# Editing an antibody Fv against a DUF2188 domain-containing protein

The target is a DUF2188 domain-containing protein from the Azotobacter group.

Target sequence (residues carry no prefix): MAKTEEYDMAIWSITFNKDGNTVKMVTESAAKPSVEEASRKVLELARREGFERRDNGGGNGAKEPALQLFERYGITLSGILKTG

Starting Fv (heavy chain H: and light chain L:, each numbered sequentially): VH: QVQLVQSGAEVKKPGASVKVSCKASGYKLEDHFLHWVRQAPGQGLEWMGYIRDGWGITKYNEKFRGKATMTSDTSASTAYMELSSLRSDDTAVYYCARKSDSSYSLGYWGQGTTVTVSS VL: DIVMTQSPSTLSASVGDRVTITCKASQDVEDYLAWYQQKPGKAPKLLISDASNLASGVPSRFSGSGSGTEFTLTISSLQPDDFATYFCQQRYILPRTFGQGTKLEIK

Backbone model:
């Protein structure tokens, strides 16, 4: 319903594991992000924050975003939750 | 404007500990990695590790694991590095640093804190 | 750990000279390479990030090039303010490591 969505944009917490720690980022979306969408957002964050690469020669090309996260940065998603 | 201001010089005896502070202004400390770098007299630079309290991440160069403990107090906008069981070869200038605005290399540096360990 | 090796360790030069400092990485670091300048008693100053990106406020006579394992810092026309020690640093994998430094002295 358009009028309900008008002021109910949700804040989603995407959590991931980096170096044995659970890290949280937030994003705004009316719907729960898919694993693919969340993974792309964490990939953007990793680039934006200059995360160091994993020492194993991560892959390139048309791989799934979650696999790219792990191979490039050693990062795994752990959750997508509505905040609040 | 981003500034990092460190605590003053320290003279310590072997076996003591020291806690160096780094007060950040012009940004929220919890929103960026804060790095520590040391430089022994007349020597090069060594990266010691980084901390980002907003993400709960602390990462040490393994050379300094057990020697250095990095913490921060977000409400005081201050990061700390404690060095334990000091030895004469811990004598160095210790810097805190943050990435520049336009890159991931260290563009903002504290003025350095000289720690001298002598008997 | 990635070993960063600079050459030369000391370089004597005159104002107006073109100066080149080399940094070699023990393994491929792509373009994850920075150059710093340090004067006695002062903190390092970032000159170049990501192998070739000039930092804000740094004169255009400084330039960086290279990728992979070999990198070069060039000062096209040396000025009195440029006599200092220069360090490269890789940020590809942890720990971040610096080269041993190149001291640039007035001839």
């Amino acid at each position: 319903m358009a009028k309900t969505e008008e002021y109910d944009m949700a804040i989603w917490s995407i959590t991931f594991n980096k170096d044995g720690n659970t890290v949280k980022m937030v994003t705004e979306s009316a719907a729960k992000p898919s694993v693919e969408e969340a993974s792309r957002k964490v990939l953007e964050l990793a680039r934006r924050e200059g995360f160091e690469r994993r020492d194993n020669g991560g892959g390139n090309g048309a791989k799934e975003p979650a696999l790219q996260l792990f191979e490039r940065y050693g990062i795994t998603l752990s959750g997508i939750l509505k905040t609040g | 404007q981003v500034q990092l201001v460190q605590s003053g010089a320290e003279v310590k005896k072997p076996g003591a500990s020291v806690k160096v502070s780094c007060k950040a202004s012009g940004y929220k400390l919890e929103d960026h990695f804060l790095h520590w770098v040391r430089q022994a007299p007349g020597q090069g630079l060594e990266w010691m590790g980084y901390i980002r309290d907003g993400w709960g991440i602390t990462k040490y160069n393994e050379k300094f694991r057990g020697k250095a403990t990095m913490t921060s107090d977000t409400s005081a906008s201050t990061a700390y590095m404690e060095l334990s069981s000091l030895r004469s070869d811990d004598t160095a200038v210790y810097y805190c640093a943050r990435k520049s605005d336009s890159s991931y290399s260290l563009g903002y540096w504290g003025q350095g804190t000289t720690v001298t360990v002598s008997s | 750990d990635i070993v960063m090796t600079q050459s030369p360790s000391t370089l004597s030069a005159s104002v107006g000279d073109r100066v080149t400092i080399t940094c070699k990485a023990s393994q491929d670091v792509e373009d994850y390479l920075a150059w710093y300048q340090q004067k006695p008693g002062k903190a390092p100053k970032l000159l170049i990030s990501d192998a070739s990106n000039l930092a804000s406020g740094v004169p255009s006579r400084f330039s960086g090039s290279g990728s992979g394992t070999e990198f070069t810092l060039t000062i096209s026309s040396l000025q009195p303010d440029d006599f200092a020690t220069y360090f490269c640093q890789q940020r590809y994998i942890l720990p971040r490591t610096f080269g041993q430094g190149t001291k640039l002295e007035i001839k």

Every structure and binding effect described here is a computer prediction rather than a measurement.

## CDR-H2, CDR-L3 and CDR-H1

The first mutant changes G to Y at position H:56, where the glycine only grazes the target's N21. The calculation disfavors it, so the starting design remains the running best. No reliable pose emerges for the tyrosine, though one possibility is that this part of CDR-H2 has little room for a ring.

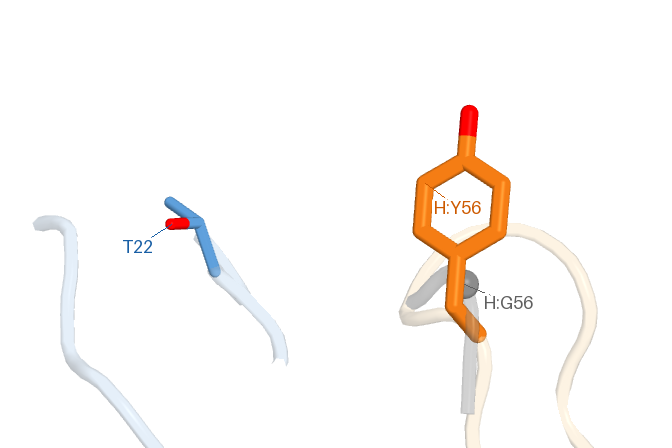
G to Y at H:56 near target T22, with the old side chain gray, the new one orange and the target blue. Throughout, dashed lines are the polar contacts of just the one model drawn; the text follows the consensus of the predictions, so the two can differ.

Next comes R to K at position L:91, a CDR-L3 arginine that brushes G50 and E52. This edit is predicted to strengthen binding and joins the running best. The lysine holds no steady contact itself, but L:D31 gains a salt bridge to R47, and L:Y32 rests against R47 and hydrogen-bonds to Y73. Meanwhile H:Y104 loses its hydrogen bonds to the target backbone. The benefit seems indirect, perhaps from the light chain settling differently.

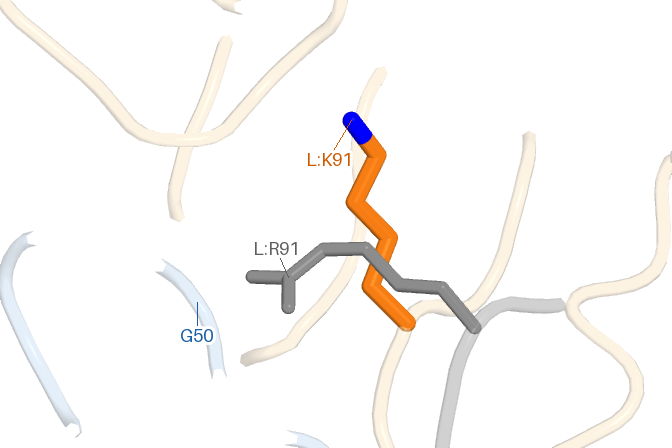
R to K at L:91, with target G50.

The neighboring edit is Y to D at position L:92. The tyrosine lies against R53, and their backbones share a hydrogen bond. The mutant is superior by the score and is carried forward. Aspartate keeps the backbone bond and adds a salt bridge to R53, while L:D28 also gains a hydrogen bond to that residue. Charge pairing plausibly repays the lost ring contact.

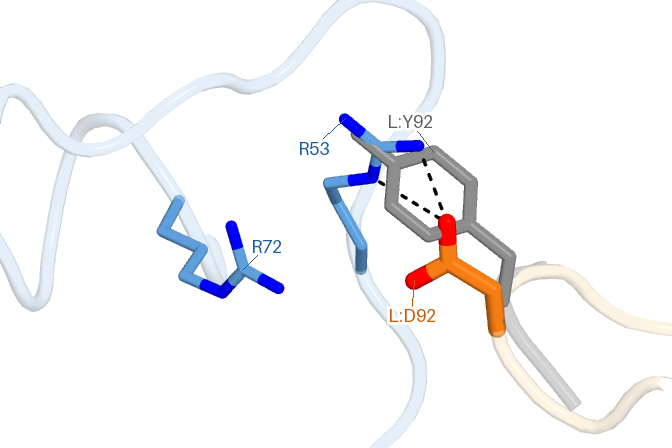
Y to D at L:92, with target R53 and R72.

In CDR-H1, F to N at position H:33 replaces a ring in light contact with E49 and F51. The result is a predicted loss, and phenylalanine stays. Asparagine skims only E49, which suggests that a small polar side chain fills this space less well.

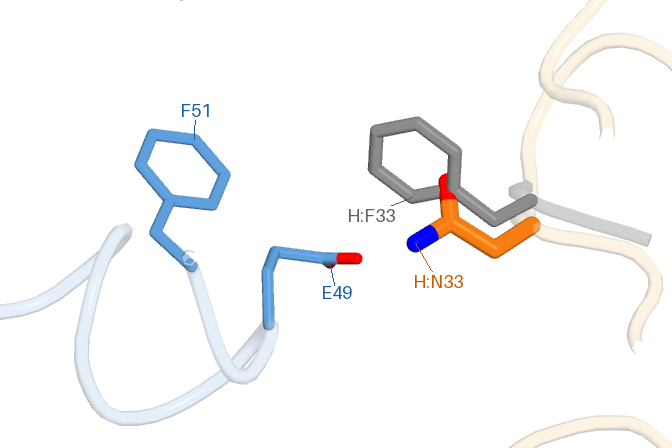
F to N at H:33, with target E49 and F51.

Two edits then arrive together: K back to R at position L:91 and I to N at position L:93. The lysine just reaches G50, and the isoleucine just reaches E52 and R53. The calculation strongly disfavors the pair, and neither is kept. There is no dependable pose to inspect. Undoing the earlier lysine edit probably contributes, but the asparagine's share cannot be separated.

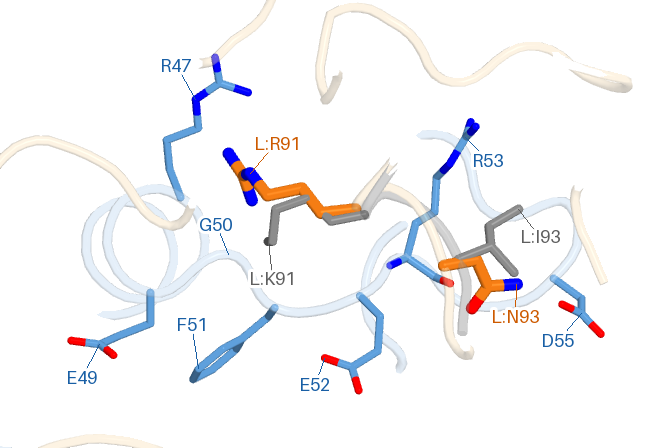
K to R at L:91 and I to N at L:93, overlaid on the earlier design's pose, with target residues including G50, E52 and R53.

H to F at position H:32 alters a residue with no lasting target contact. It is predicted to weaken binding greatly and is dropped. The mutant cannot be placed with confidence, and the contacts offer no explanation. The histidine may help shape CDR-H1.

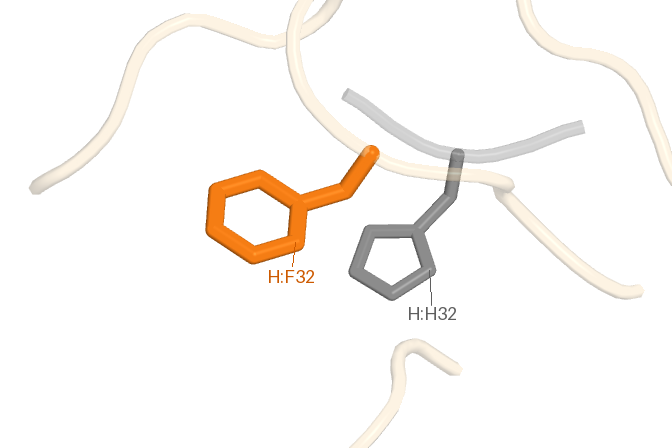
H to F at H:32, with no target residue near enough to draw.

## The loops facing R47, R48 and R53

The next mutant combines S to D at position H:103 with D to Y at position L:50. The CDR-H3 serine grazes R48, and the CDR-L2 aspartate forms a salt bridge with R47, both on a target helix. The pair gives a predicted gain and becomes the running best. H:D103 has no steady target partner, whereas L:Y50 lies against R47 and hydrogen-bonds to its backbone. H:K99 and H:Y104 also gain packing against R48. Tyrosine may suit this site because it offers both a flat surface and a hydroxyl.

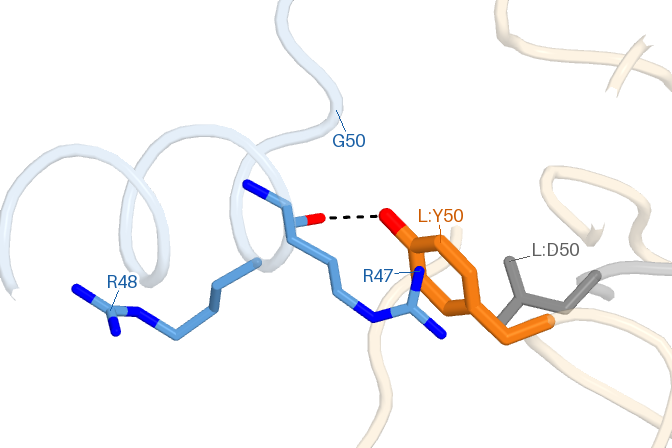
D to Y at L:50, with target R47, R48 and G50.

Y back to D at position L:50 removes that ring and its backbone bond to R47 while leaving H:D103 in place. This mutant is far inferior by the score, so tyrosine stays. The salt bridge to R47 returns but evidently does not compensate. Because position L:50 is isolated here, the tyrosine is the likely source of the previous gain.

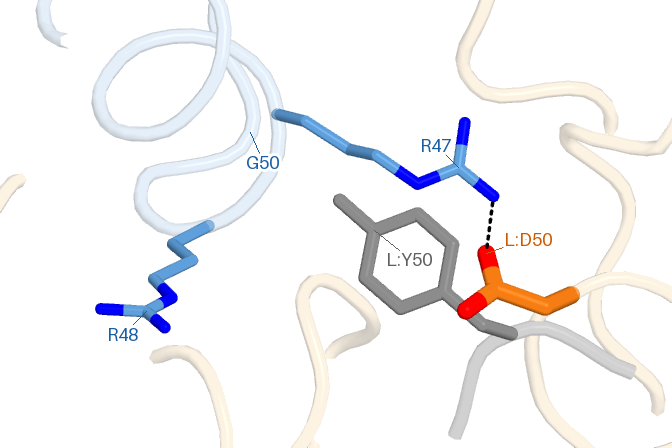
Y to D at L:50, with target R47, R48 and G50.

The same Y to D at position L:50, beside R47, is now paired with D to F at position L:92. In the running best, L:D92 bonds to the R53 backbone and forms salt bridges with R53 and R72. A large predicted loss follows, and both edits are discarded. L:D50 finds no stable contact, and L:F92 simply leans on R53. Since the L:50 edit is very costly alone, this says little about the phenylalanine.

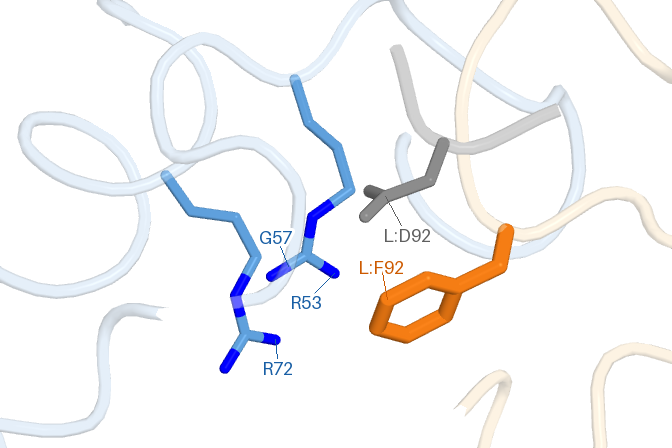
D to F at L:92, with target R53, G57 and R72.

In CDR-L1, D to Y at position L:31 replaces another aspartate salt-bridged to R47. The calculation heavily disfavors it, leaving the running best unchanged. No trustworthy pose is available, but R47 may need a charged partner here to complement the ring at L:50. The same swap can fare very differently on two sides of one arginine.

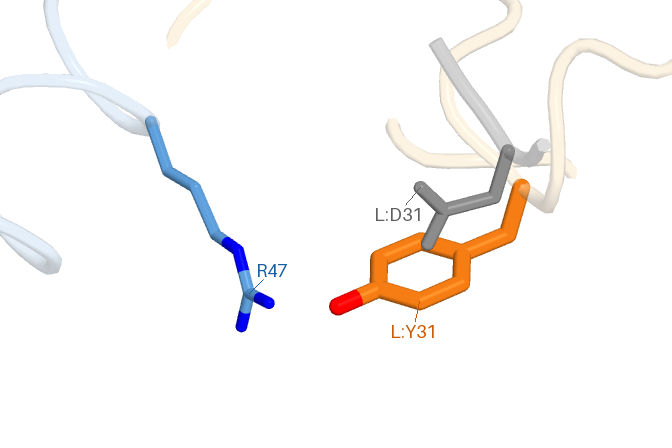
D to Y at L:31, with target R47.

Y to D at position H:104 puts an acid where a CDR-H3 ring rests on R48. It is predicted to weaken binding sharply and is not kept. The aspartate makes a backbone-to-backbone hydrogen bond with R48 but no salt bridge, and it sits against E49 and G50. H:W55 also loses contact with F16 and K18. Giving up the ring and placing an acid beside E49 could both hurt.

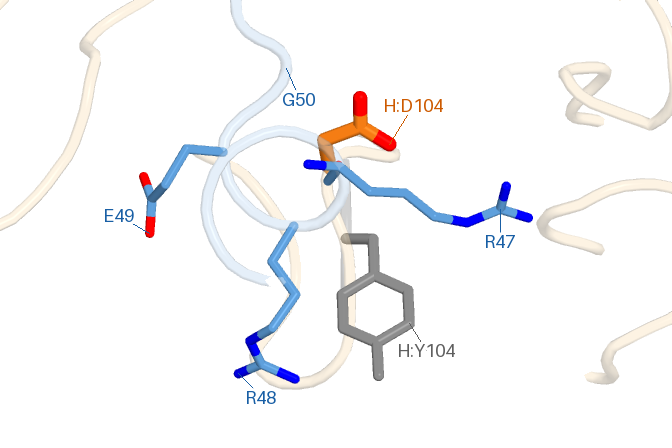
Y to D at H:104, with target R47, R48, E49 and G50.

Another double mutant has D to G at position L:31 and D to G at position L:92. The first aspartate pairs with R47, and the second with R53 and R72. By the score it is much inferior, so both acids remain. L:G92 preserves the backbone bond to R53, but both positions lose their salt bridges and L:Y50 lets go of R47. Lost charge pairing and floppier loops are plausible causes, with neither edit isolated.

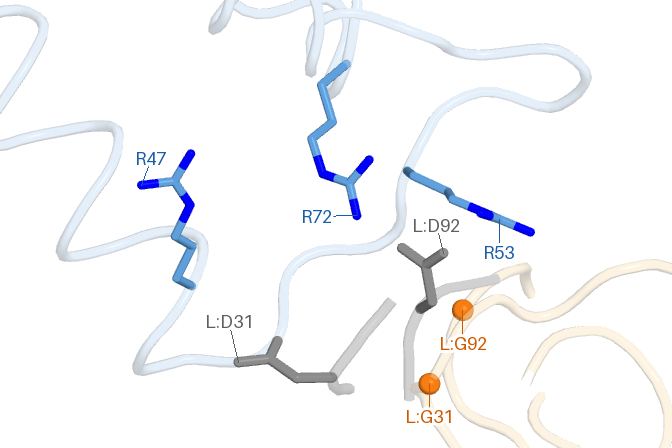
D to G at both L:31 and L:92, with target R47, R53 and R72.

## The K18 and D19 patch, and the stretch from R47 to G57

Back in CDR-H2, I to R at position H:57 changes a side chain nestled against K18 and D19, where a target strand runs into a loop. The predicted loss is large, and isoleucine is retained. The pose is too uncertain to interpret. Arginine could in principle pair with D19, but it also brings bulk and positive charge toward K18.

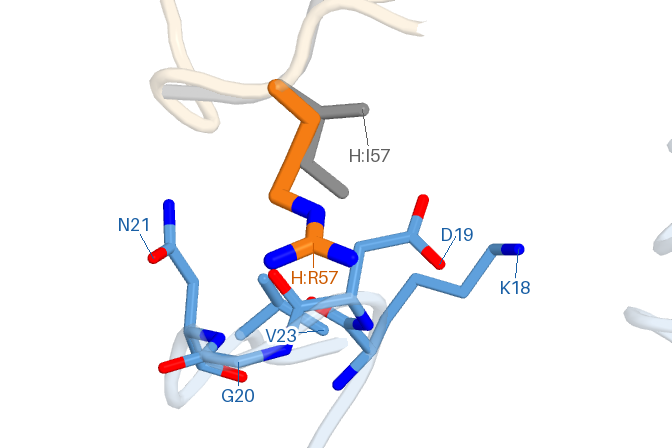
I to R at H:57, overlaid on the earlier design's pose, with target K18, D19, G20, N21 and V23.

D to F at position L:92 now comes with I to N at position L:93. The aspartate holds the R53 backbone and bridges to R53 and R72, while the isoleucine hardly meets R53. The calculation favors this pair, which enters the running best. L:F92 spreads over R53, N56 and G57, and L:N93 packs against R53 and hydrogen-bonds to its backbone. L:K91 and L:R96 gain bonds to the backbone of R48 and E49, respectively, although H:Y50 loses its bond to E52.

The two edits may cooperate, with the ring covering the target loop and the amide replacing the lost backbone bond. Neither is tested alone, and each earlier appearance was alongside the reversal of a useful edit.

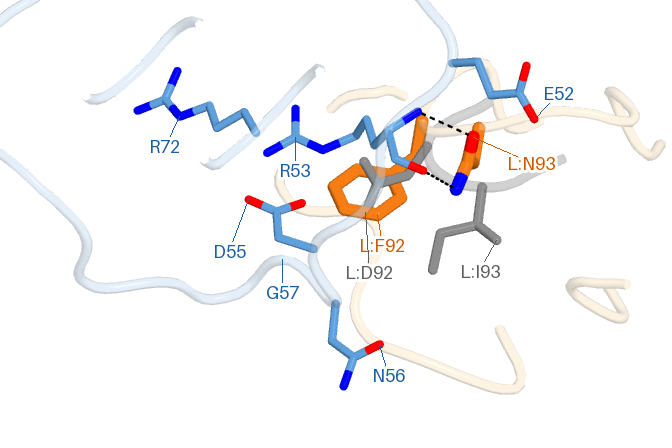
D to F at L:92 and I to N at L:93, with target residues including R53, N56, G57 and R72.

On this new background, Y to D at position H:104 again replaces the ring lying on R48. It is strongly disfavored by the calculation and set aside. The aspartate bonds to R48 through the backbone and touches R48, E49 and G50, while H:W55 loses its F16 contact and its hydrogen bonds to N21 and K24. Seeing H:W55 disturbed on both backgrounds suggests that the tyrosine helps seat the heavy chain.

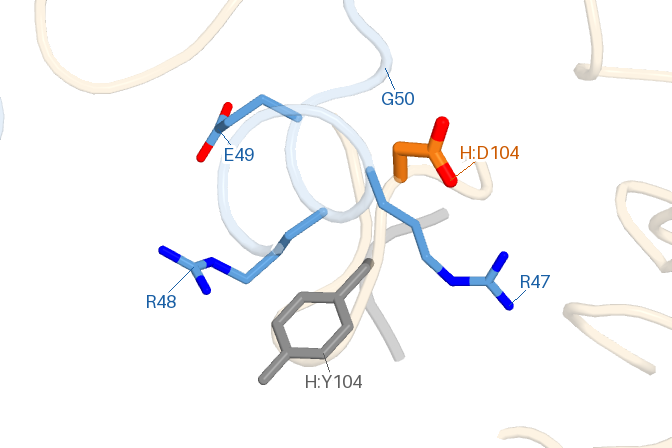
Y to D at H:104, with target R47 through G50.

I to D at position H:57 is combined with F to V at position L:92. The isoleucine contacts K18 and D19, and the phenylalanine covers R53, N56 and G57. Together they are predicted to weaken binding substantially, and neither is adopted. H:D57 forms a salt bridge with K18 but sits near the like charge of D19, while L:V92 merely brushes F51 and R53. Repulsion, lost packing or both could be responsible.

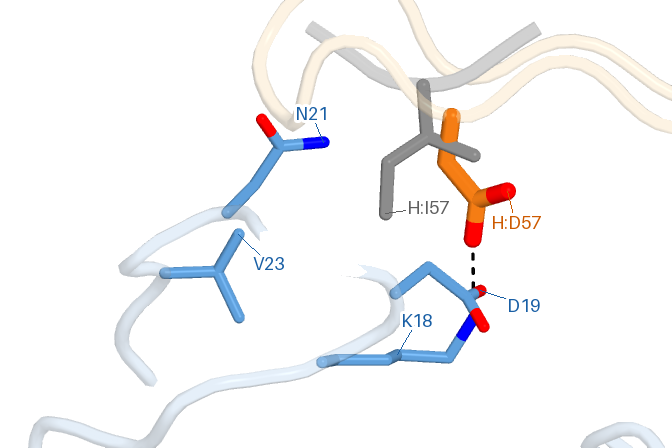
I to D at H:57, with target K18, D19, N21 and V23.

I to L at position H:57 swaps the residue against K18 and D19 for its isomer. The mutant is inferior by the score, so isoleucine stays. Leucine touches the same residues, and the contacts therefore do not explain the difference. Isoleucine's branching close to the backbone may fit better.

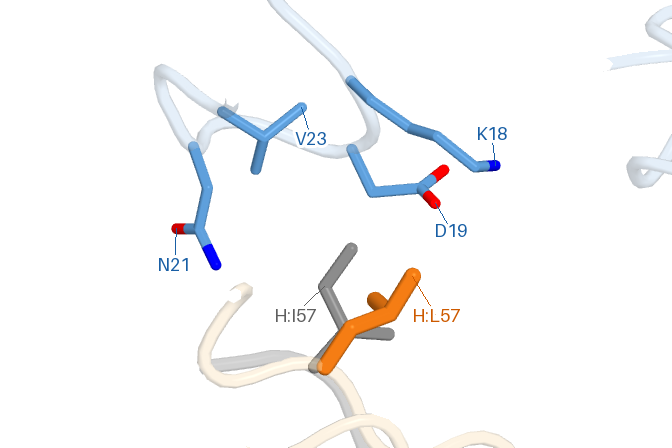
I to L at H:57, with target K18, D19, N21 and V23.

Y to W at position H:104 enlarges the ring on R48, while D to Y at position L:31 replaces the acid paired with R47. This gives a large predicted loss and is not carried forward. No confident structure results. The L:31 edit was already very costly alone on an earlier background, so the tryptophan's own effect remains unknown.

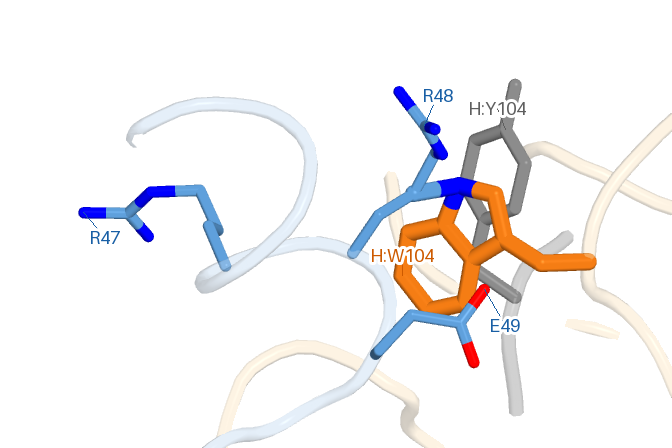
Y to W at H:104, with target R47, R48 and E49.

## The whole interface

The best design overall carries S to D at H:103, D to Y at L:50, R to K at L:91, Y to F at L:92 (by way of D) and I to N at L:93. It is far superior to the starting Fv by the score, and its interface is predicted with confidence.

Final sequence: VH: QVQLVQSGAEVKKPGASVKVSCKASGYKLEDHFLHWVRQAPGQGLEWMGYIRDGWGITKYNEKFRGKATMTSDTSASTAYMELSSLRSDDTAVYYCARKSDSDYSLGYWGQGTTVTVSS VL: DIVMTQSPSTLSASVGDRVTITCKASQDVEDYLAWYQQKPGKAPKLLISYASNLASGVPSRFSGSGSGTEFTLTISSLQPDDFATYFCQQKFNLPRTFGQGTKLEIK

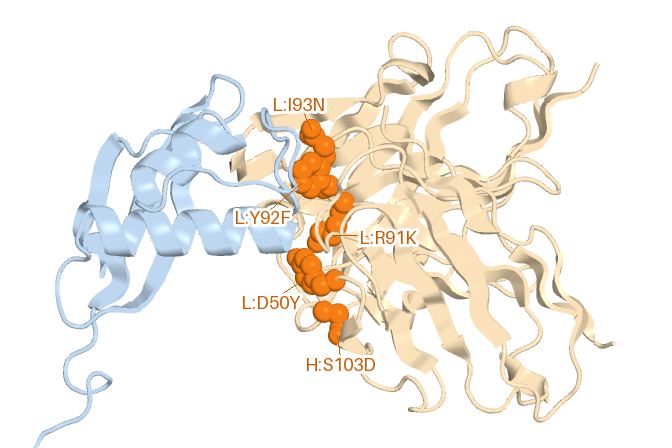
The whole final complex, with the target pale blue, the binder pale orange and side chains that differ from the start as orange spheres.

On the heavy chain, the predictions favor a design with H:W55 against the hydrophobic patch of F16, V23, L45 and F51. Basic residues meet the target's acids, with H:R52 and H:K99 pairing with E49, and H:K59 with D19 and E52. These binder positions are never edited, so their roles rest on modelled contacts alone. Among the residues tried nearby, the calculation prefers histidine at H:32, phenylalanine at H:33, glycine at H:56 and isoleucine at H:57.

Around the target's arginines, the predictions favor a mix of rings and acids. R47 takes a tyrosine at L:50 and an aspartate at L:31, while R48 takes a tyrosine at H:104 and a backbone hydrogen bond from the lysine at L:91. R53 pairs with L:E30 and is best served by phenylalanine at L:92 together with asparagine at L:93.

The predictions argue against trading the rings at L:50 or H:104 for aspartate just because an arginine is close. They also discourage removing the acid at L:31, putting a bulky ring at H:56 or introducing charge at H:57, where K18 and D19 sit side by side.